Side-chain edits in a minibinder against a signal-transducing histidine kinase

An arginine on a strand of the target, a signal-transducing histidine kinase, offers a binder both a positive charge and a long aliphatic stem. Beside it, a largely hydrophobic surface runs across the sheet to the N-terminal helix. All structures and binding outcomes here are computational estimates, and none has been measured.

Target sequence: MEDKYFYRKIIDEIPLPVYVFQDGDLMFFNQAFVEYSRYNRDELKGVNFLDLIHPAYRDTLVAQTRLALSGQHKNLPPEPEIQVLRKNGEARWVRISPRIIEYNGQPAVLGVVADVTEYKHS

Starting 65-residue binder: MSEEEELEELARKLRDVINRLMENRVGIDNNDDESPEFAPFMSSELQKQLADLLKKLLKLAGKES

The two are predicted to dock like this:
């Protein structure tokens, strides 16, 4: 029951950012997420998840998250591509693979992130 | 299959995906014309497999009391 961190070692070996988002909060993140974001761990514990998302994509992400959590995920892109912001304000294109999970007994979003900036046309 | 065996199988699958991701990175040196931090190609297939495996792992971890 209290072994929700048993898998932490395996997840920290993953070279892609992994996170769990619940109710606006970043509930879990791996080492690759820390390095990618350019924040340190203490800063990430206090960050509002939407602050990591480029403003142009925030309303879309909120709407898609509400649909996914309500069970209406047939209208959602399976792997959306959005822009995110590093601590210094640098915008990067990412492809997200979201999954609905249970976290602490409530619905949450698990995400795996890949940087695709090099493949975007300017 | 027992929960222990399921977890071990998931761990093996996760390590396989991690190894495949790391092989793509190690196989690219600084002479690549594209990004040196990650392989220019990141298979959406590996990313999807990783997300699916992590979801299964978290489900099994949540069942353990």

The binder's first helix lies along target Ile10 to Leu16, while its second crosses the sheet and meets that arginine, Arg99. Each step modifies the incumbent, the best design so far.

Step 1 combines A51H, E64W and S65H, and is predicted to destabilize the complex greatly. In the second helix, binder Ala51 rests against target Arg99 and Val112. Histidine adds a hydrogen bond to the target's Ser97 backbone, and both C-terminal replacements reach target Lys4. However, the pose shifts and binder Gln47 loses its hydrogen bonds to target Arg95 and Val112, suggesting crowding at position 51. The edits are dropped.

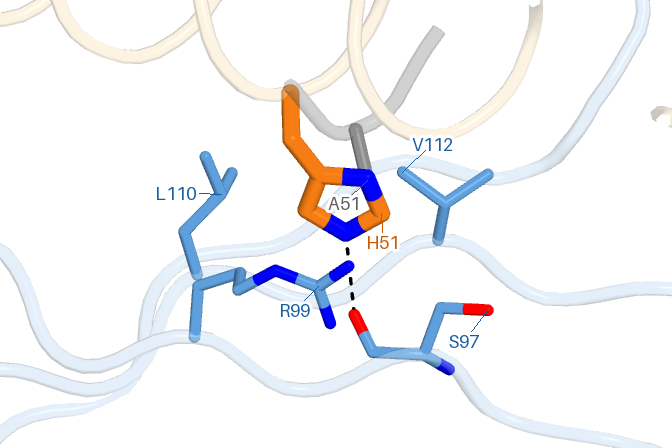
A51H beside target Ser97, Arg99, Leu110 and Val112, with the old side chain gray, the new one orange and target residues blue. Here and below, any dashes link polar atoms that lie close in one sampled model; the text follows the consensus of the predictions, so the two can differ.

Step 2 modifies the binder through A11L, K48R and L58F, and its predicted affinity rises. Binder Phe58 keeps the leucine's contacts with target Tyr7 and Leu110 and extends to Val20, Phe28, Ile101 and Tyr103, apparently filling a hydrophobic pocket more completely. Binder Arg48 adds a salt bridge to target Glu79, and Leu11 in the first helix closes on target Ile10. Any of these may contribute, and all are carried forward.

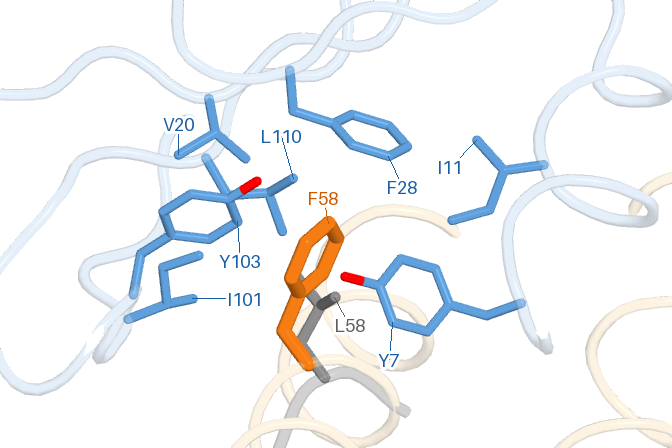
L58F among target Tyr7, Val20, Phe28, Ile101, Tyr103 and Leu110.

Step 3 concerns P36I, K63A and E64K, which leave predicted binding about the same. Binder Pro36 and Glu64 only graze target Tyr119 and Phe6, respectively, and neither binder Lys63 nor any replacement makes a lasting contact. These positions appear peripheral, and the incumbent stays.

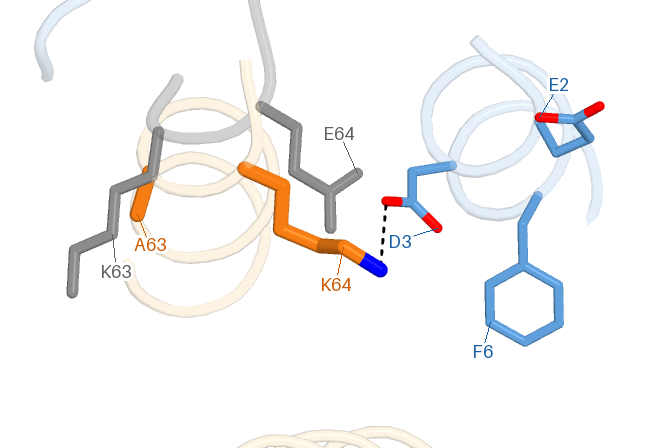
E64K and K63A with target Glu2, Asp3 and Phe6.

Versus the incumbent, the step 4 variant with L14M, A51N and F58L is predicted to be much the weaker binder. Back at position 58, leucine holds only target Leu110 in the pocket. Binder Met14 still meets target Ile10, and binder Asn51 bonds to the target's Ser97 backbone, but the pose moves and binder Gln47 and Arg48 lose hydrogen bonds. An underfilled pocket and added bulk at position 51 may both matter. Nothing is retained.

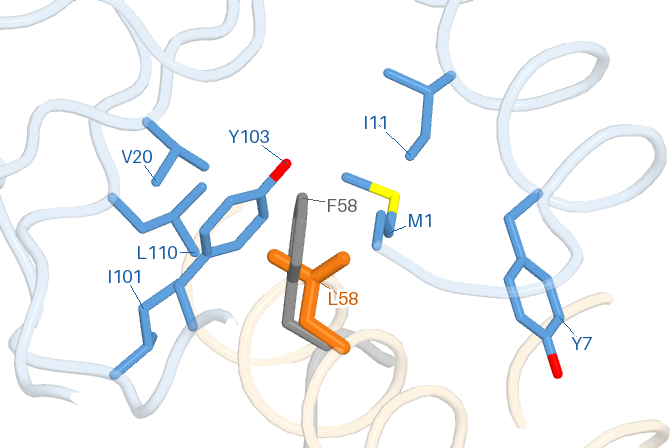
F58L with target Tyr7, Val20, Ile101, Tyr103 and Leu110.

The computed outcome of L50I, A51L and L57W in step 5 is a far less stable complex. Binder position 50 trades target Ile14 and Val112 for Leu16, while binder Leu51 spreads onto target Ser97, Leu110 and Gly111. Binder Trp57 keeps the leucine's partners, target Tyr7 and Ile11. The first helix loses contacts with target Phe6 and Ile10, perhaps because the larger side chains disturb the fit. The incumbent stands.

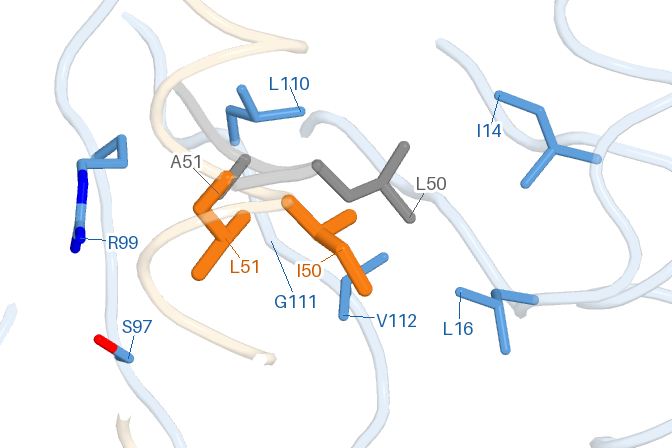
A51L and L50I with target Ile14, Leu16, Ser97, Arg99 and Val112.

Step 6 introduces L14M, R15E and A51N, and predicted affinity falls. Binder Arg15 forms a salt bridge with target Glu13, which glutamate cannot preserve, and binder Met14 leaves target Ile10. Binder Asn51 bonds to the target backbone at Ser97 and Val112, but binder Gln47 again loses its bond to Ser97. The new hydrogen bonds apparently fail to offset these losses, and the variant is set aside.

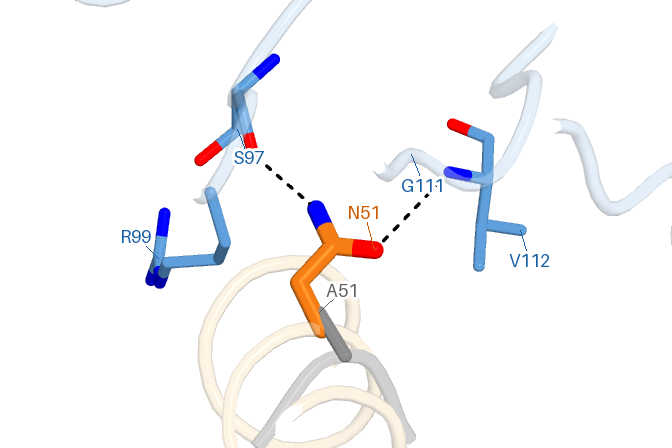
A51N beside target Ser97, Arg99, Gly111 and Val112.

Step 7 turns to P40L, S43L and S44L, which are predicted to help binding. Early in the second helix, binder Leu40 adds target Val116 to the proline's contact with Tyr119. Binder Leu43 reaches target Leu16 and Ala114, where serine only brushes Arg95. Position 44 exchanges a hydrogen bond to target Glu79 for contact with Arg95. The added nonpolar burial plausibly outweighs the hydrogen bonds that binder Gln47 loses to the target's Arg95 and Ser97 side chains. This variant becomes the incumbent.

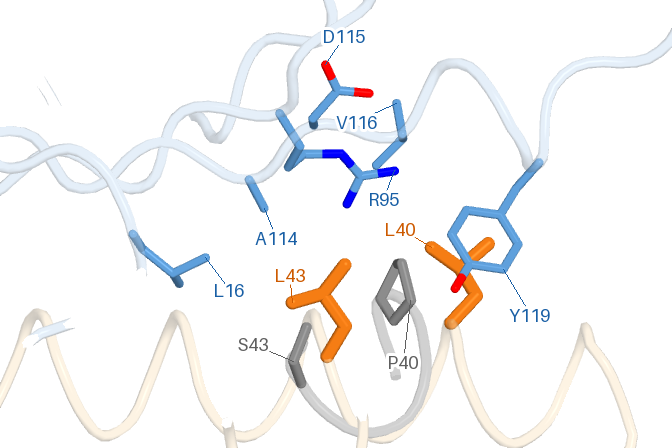
P40L and S43L with target Leu16, Arg95, Ala114, Val116 and Tyr119.

Against this incumbent, the step 8 variant with E6Q, L50Y and G62A is expected to bind far more weakly. Binder Leu50 sits among target Ile14, Leu16 and Val112, whereas tyrosine retains only Ile14. Binder Arg48 also approaches the like charge of target Arg95. Positions 6 and 62 stay clear of the target, making a poorly fitting ring the likeliest cause, though it is not isolated. The edits are discarded.

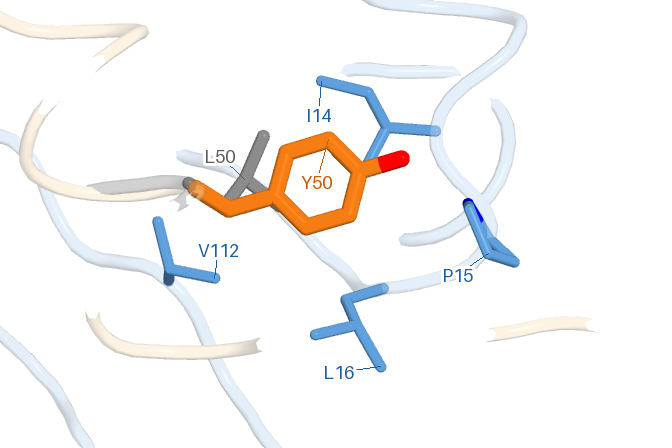
L50Y among target Ile14, Pro15, Leu16 and Val112.

In step 9, L21M, L40R and E64K leave the modelled stability of the complex essentially unchanged. Binder Met21 covers target Pro15 and Leu16 as leucine does, and binder Lys64 merely skims target Phe6. Binder Arg40 keeps target Tyr119 and gains a salt bridge to Glu81, but loses Val116 and nears the positive Arg95. These effects may cancel, and the incumbent is kept.

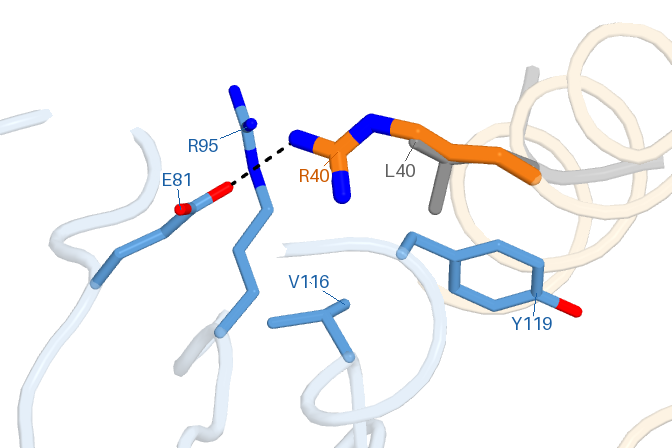
L40R with target Glu81, Arg95, Val116 and Tyr119.

Step 10 alters the binder through A39Q, L50Y and K55A, and its computed affinity drops. This time tyrosine keeps the leucine's partners and adds target Pro15, while binder Gln39 reaches target Tyr119. Yet binder Leu21 and Met22 lose target Leu16 and Pro15, respectively, possibly displaced by the ring. Shortening binder Lys55 also removes contact with target Ile101 and a hydrogen bond to the Ile100 backbone. No edit is adopted.

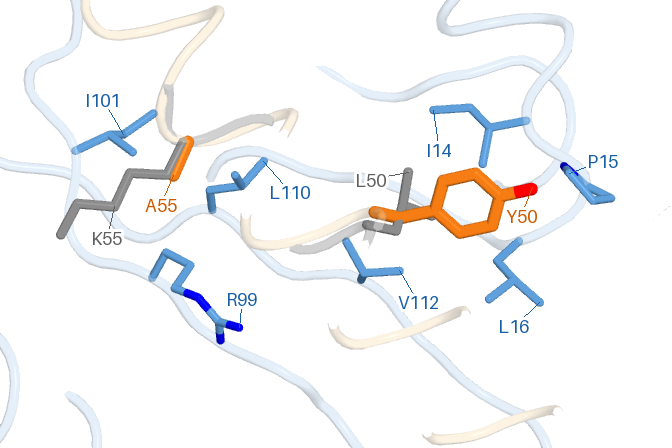
L50Y and K55A with target Ile14, Pro15, Leu16, Arg99, Ile101 and Val112.

Step 11 takes up I18G, L43F and L57F, which are predicted to hurt binding. Binder Ile18 lies against target Ile10, Glu13 and Ile14, and glycine gives up all of them while probably weakening the first helix. Both phenylalanines keep the partners of the leucines they replace, although binder Leu40 loses target Val116 and binder Leu54 trades target Ile14 for Leu110. The incumbent remains.

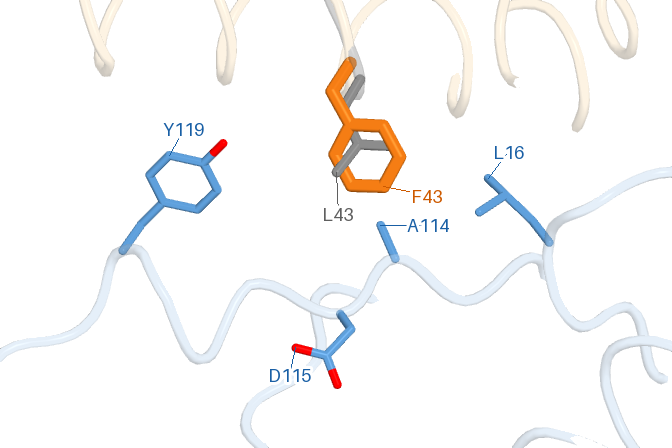
L43F beside target Leu16, Ala114, Asp115 and Tyr119.

Relative to the incumbent, the step 12 variant with N31G, Q47S and L50Y is predicted to be a much weaker binder. It yields no reliable bound arrangement, so only the old contacts offer clues. Binder Gln47 hydrogen-bonds to the target backbone at Arg95 and Val112, a span probably beyond serine. The neighboring binder Leu50 is lost too, whereas loop residue Asn31 has no stable contact to lose. The variant is dropped.

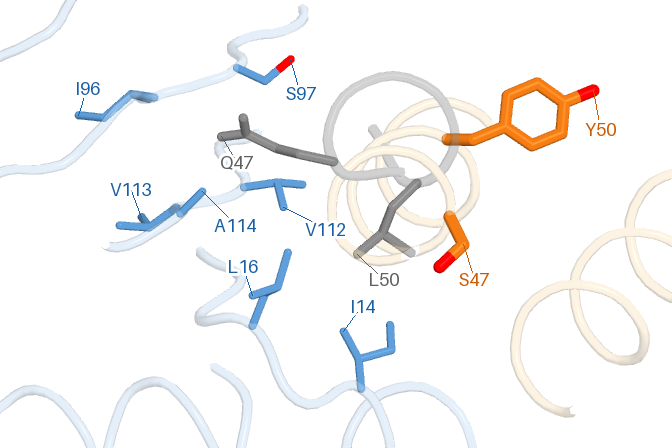
Q47S and L50Y laid onto the incumbent's pose, with target Ile14, Leu16, Ser97, Val112 and Ala114.

The predicted outcome of R15G, L40G and L43H in step 13 is a less stable complex. Binder position 15 loses its salt bridge to target Glu13, and positions 40 and 43 release target Leu16, Ala114, Val116 and Tyr119. Binder Gln47 regains its bonds to the target's Arg95 and Ser97 side chains, which seem insufficient compensation. The incumbent is unchanged.

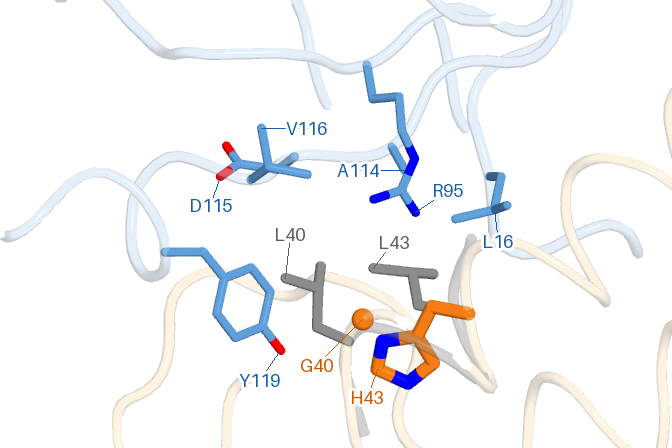
L43H and L40G with target Leu16, Arg95, Ala114, Val116 and Tyr119.

Step 14 applies L21H, F38E and Q47A, and modelled affinity declines. Alanine cannot supply the glutamine's hydrogen bonds to the target backbone and scarcely reaches the sheet. Binder His21 leaves target Pro15 and Leu16 to bond with Tyr119, binder Arg15 loses its salt bridge, and position 38 stays off the interface. Either L21H or Q47A could explain the decline, and no edit is kept.

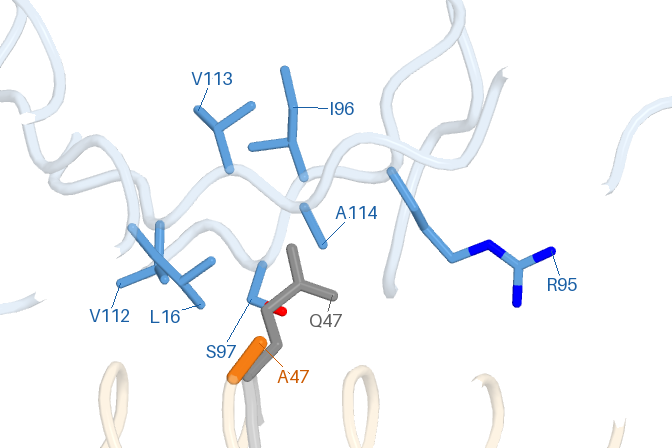
Q47A with target Leu16, Arg95, Ser97, Val112 and Ala114.

Step 15 brings L21A, L40W and L57R, which are expected to hurt binding severely. No dependable pose emerges, so the cause is uncertain. Alanine may uncover target Pro15 and Leu16, tryptophan may crowd target Val116 and Tyr119, and arginine would put a charge where leucine meets target Tyr7 and Ile11. The incumbent holds.

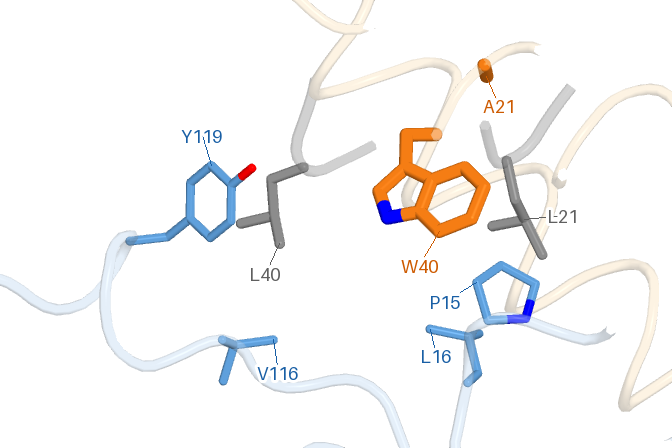
L40W and L21A laid onto the incumbent's pose, with target Pro15, Leu16, Val116 and Tyr119.

Versus the incumbent, the step 16 variant with A39I, F58Y and E64R is predicted to be the weaker binder. Binder Tyr58 stays in the pocket but loses the phenylalanine's contacts with target Tyr5 and Phe28, and contacts along the first helix rearrange. Neither binder Ile39 nor Arg64 engages the target, so the cost may lie in placing a hydroxyl among nonpolar side chains. The edits are not retained.

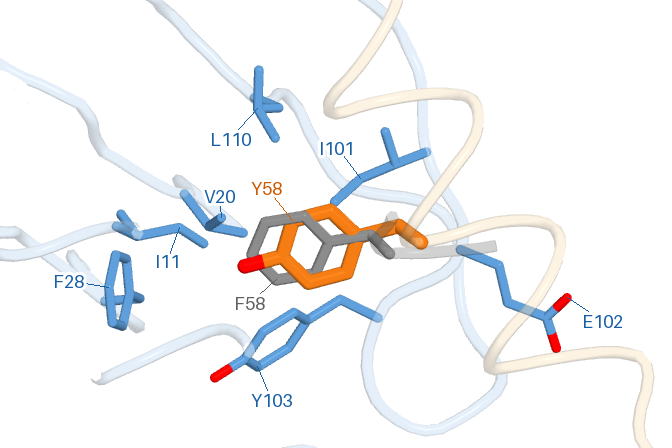
F58Y among target Val20, Phe28, Ile101, Tyr103 and Leu110.

The best design overall comes from step 7. It carries A11L, P40L, S43L, S44L, K48R and L58F, and is predicted to bind better than the start, with a confidently modelled interface.

Final sequence: MSEEEELEELLRKLRDVINRLMENRVGIDNNDDESPEFALFMLLELQRQLADLLKKLFKLAGKES

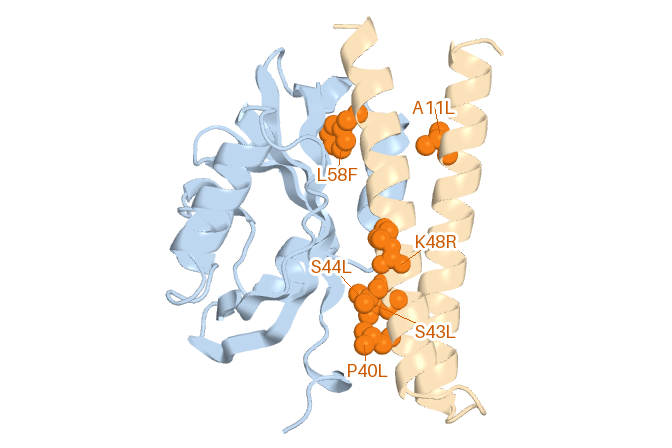
The final complex, with the target pale blue, the binder pale orange and side chains that differ from the start as orange spheres.

The predictions favor a broad hydrophobic face with a few well-placed polar groups, although grouped edits make each preference an inference. On the binder's second helix, they favor phenylalanine at 58 for the pocket around target Phe28, leucine at 50, a small alanine at 51, and glutamine at 47 to bond with the target backbone. Leucines at 54 and 57 cover the target's N-terminal helix, and those at 40, 43 and 44 extend the face toward target Arg95 and Tyr119, with arginine apparently tolerated at 40. On the first helix, aliphatic side chains at 11, 14, 18 and 21 suit the target from Phe6 to Leu16, and methionine also seems acceptable at 21. Binder Arg15, Arg48 and Asp52 pair with target Glu13, Glu79 and Arg99, respectively, while binder Lys55 reaches the target's Ile100 backbone. The predictions disfavor designs with larger residues at 51, tyrosine at 50 or 58, or truncated side chains at 18, 47 or 55, even when new contacts appear elsewhere.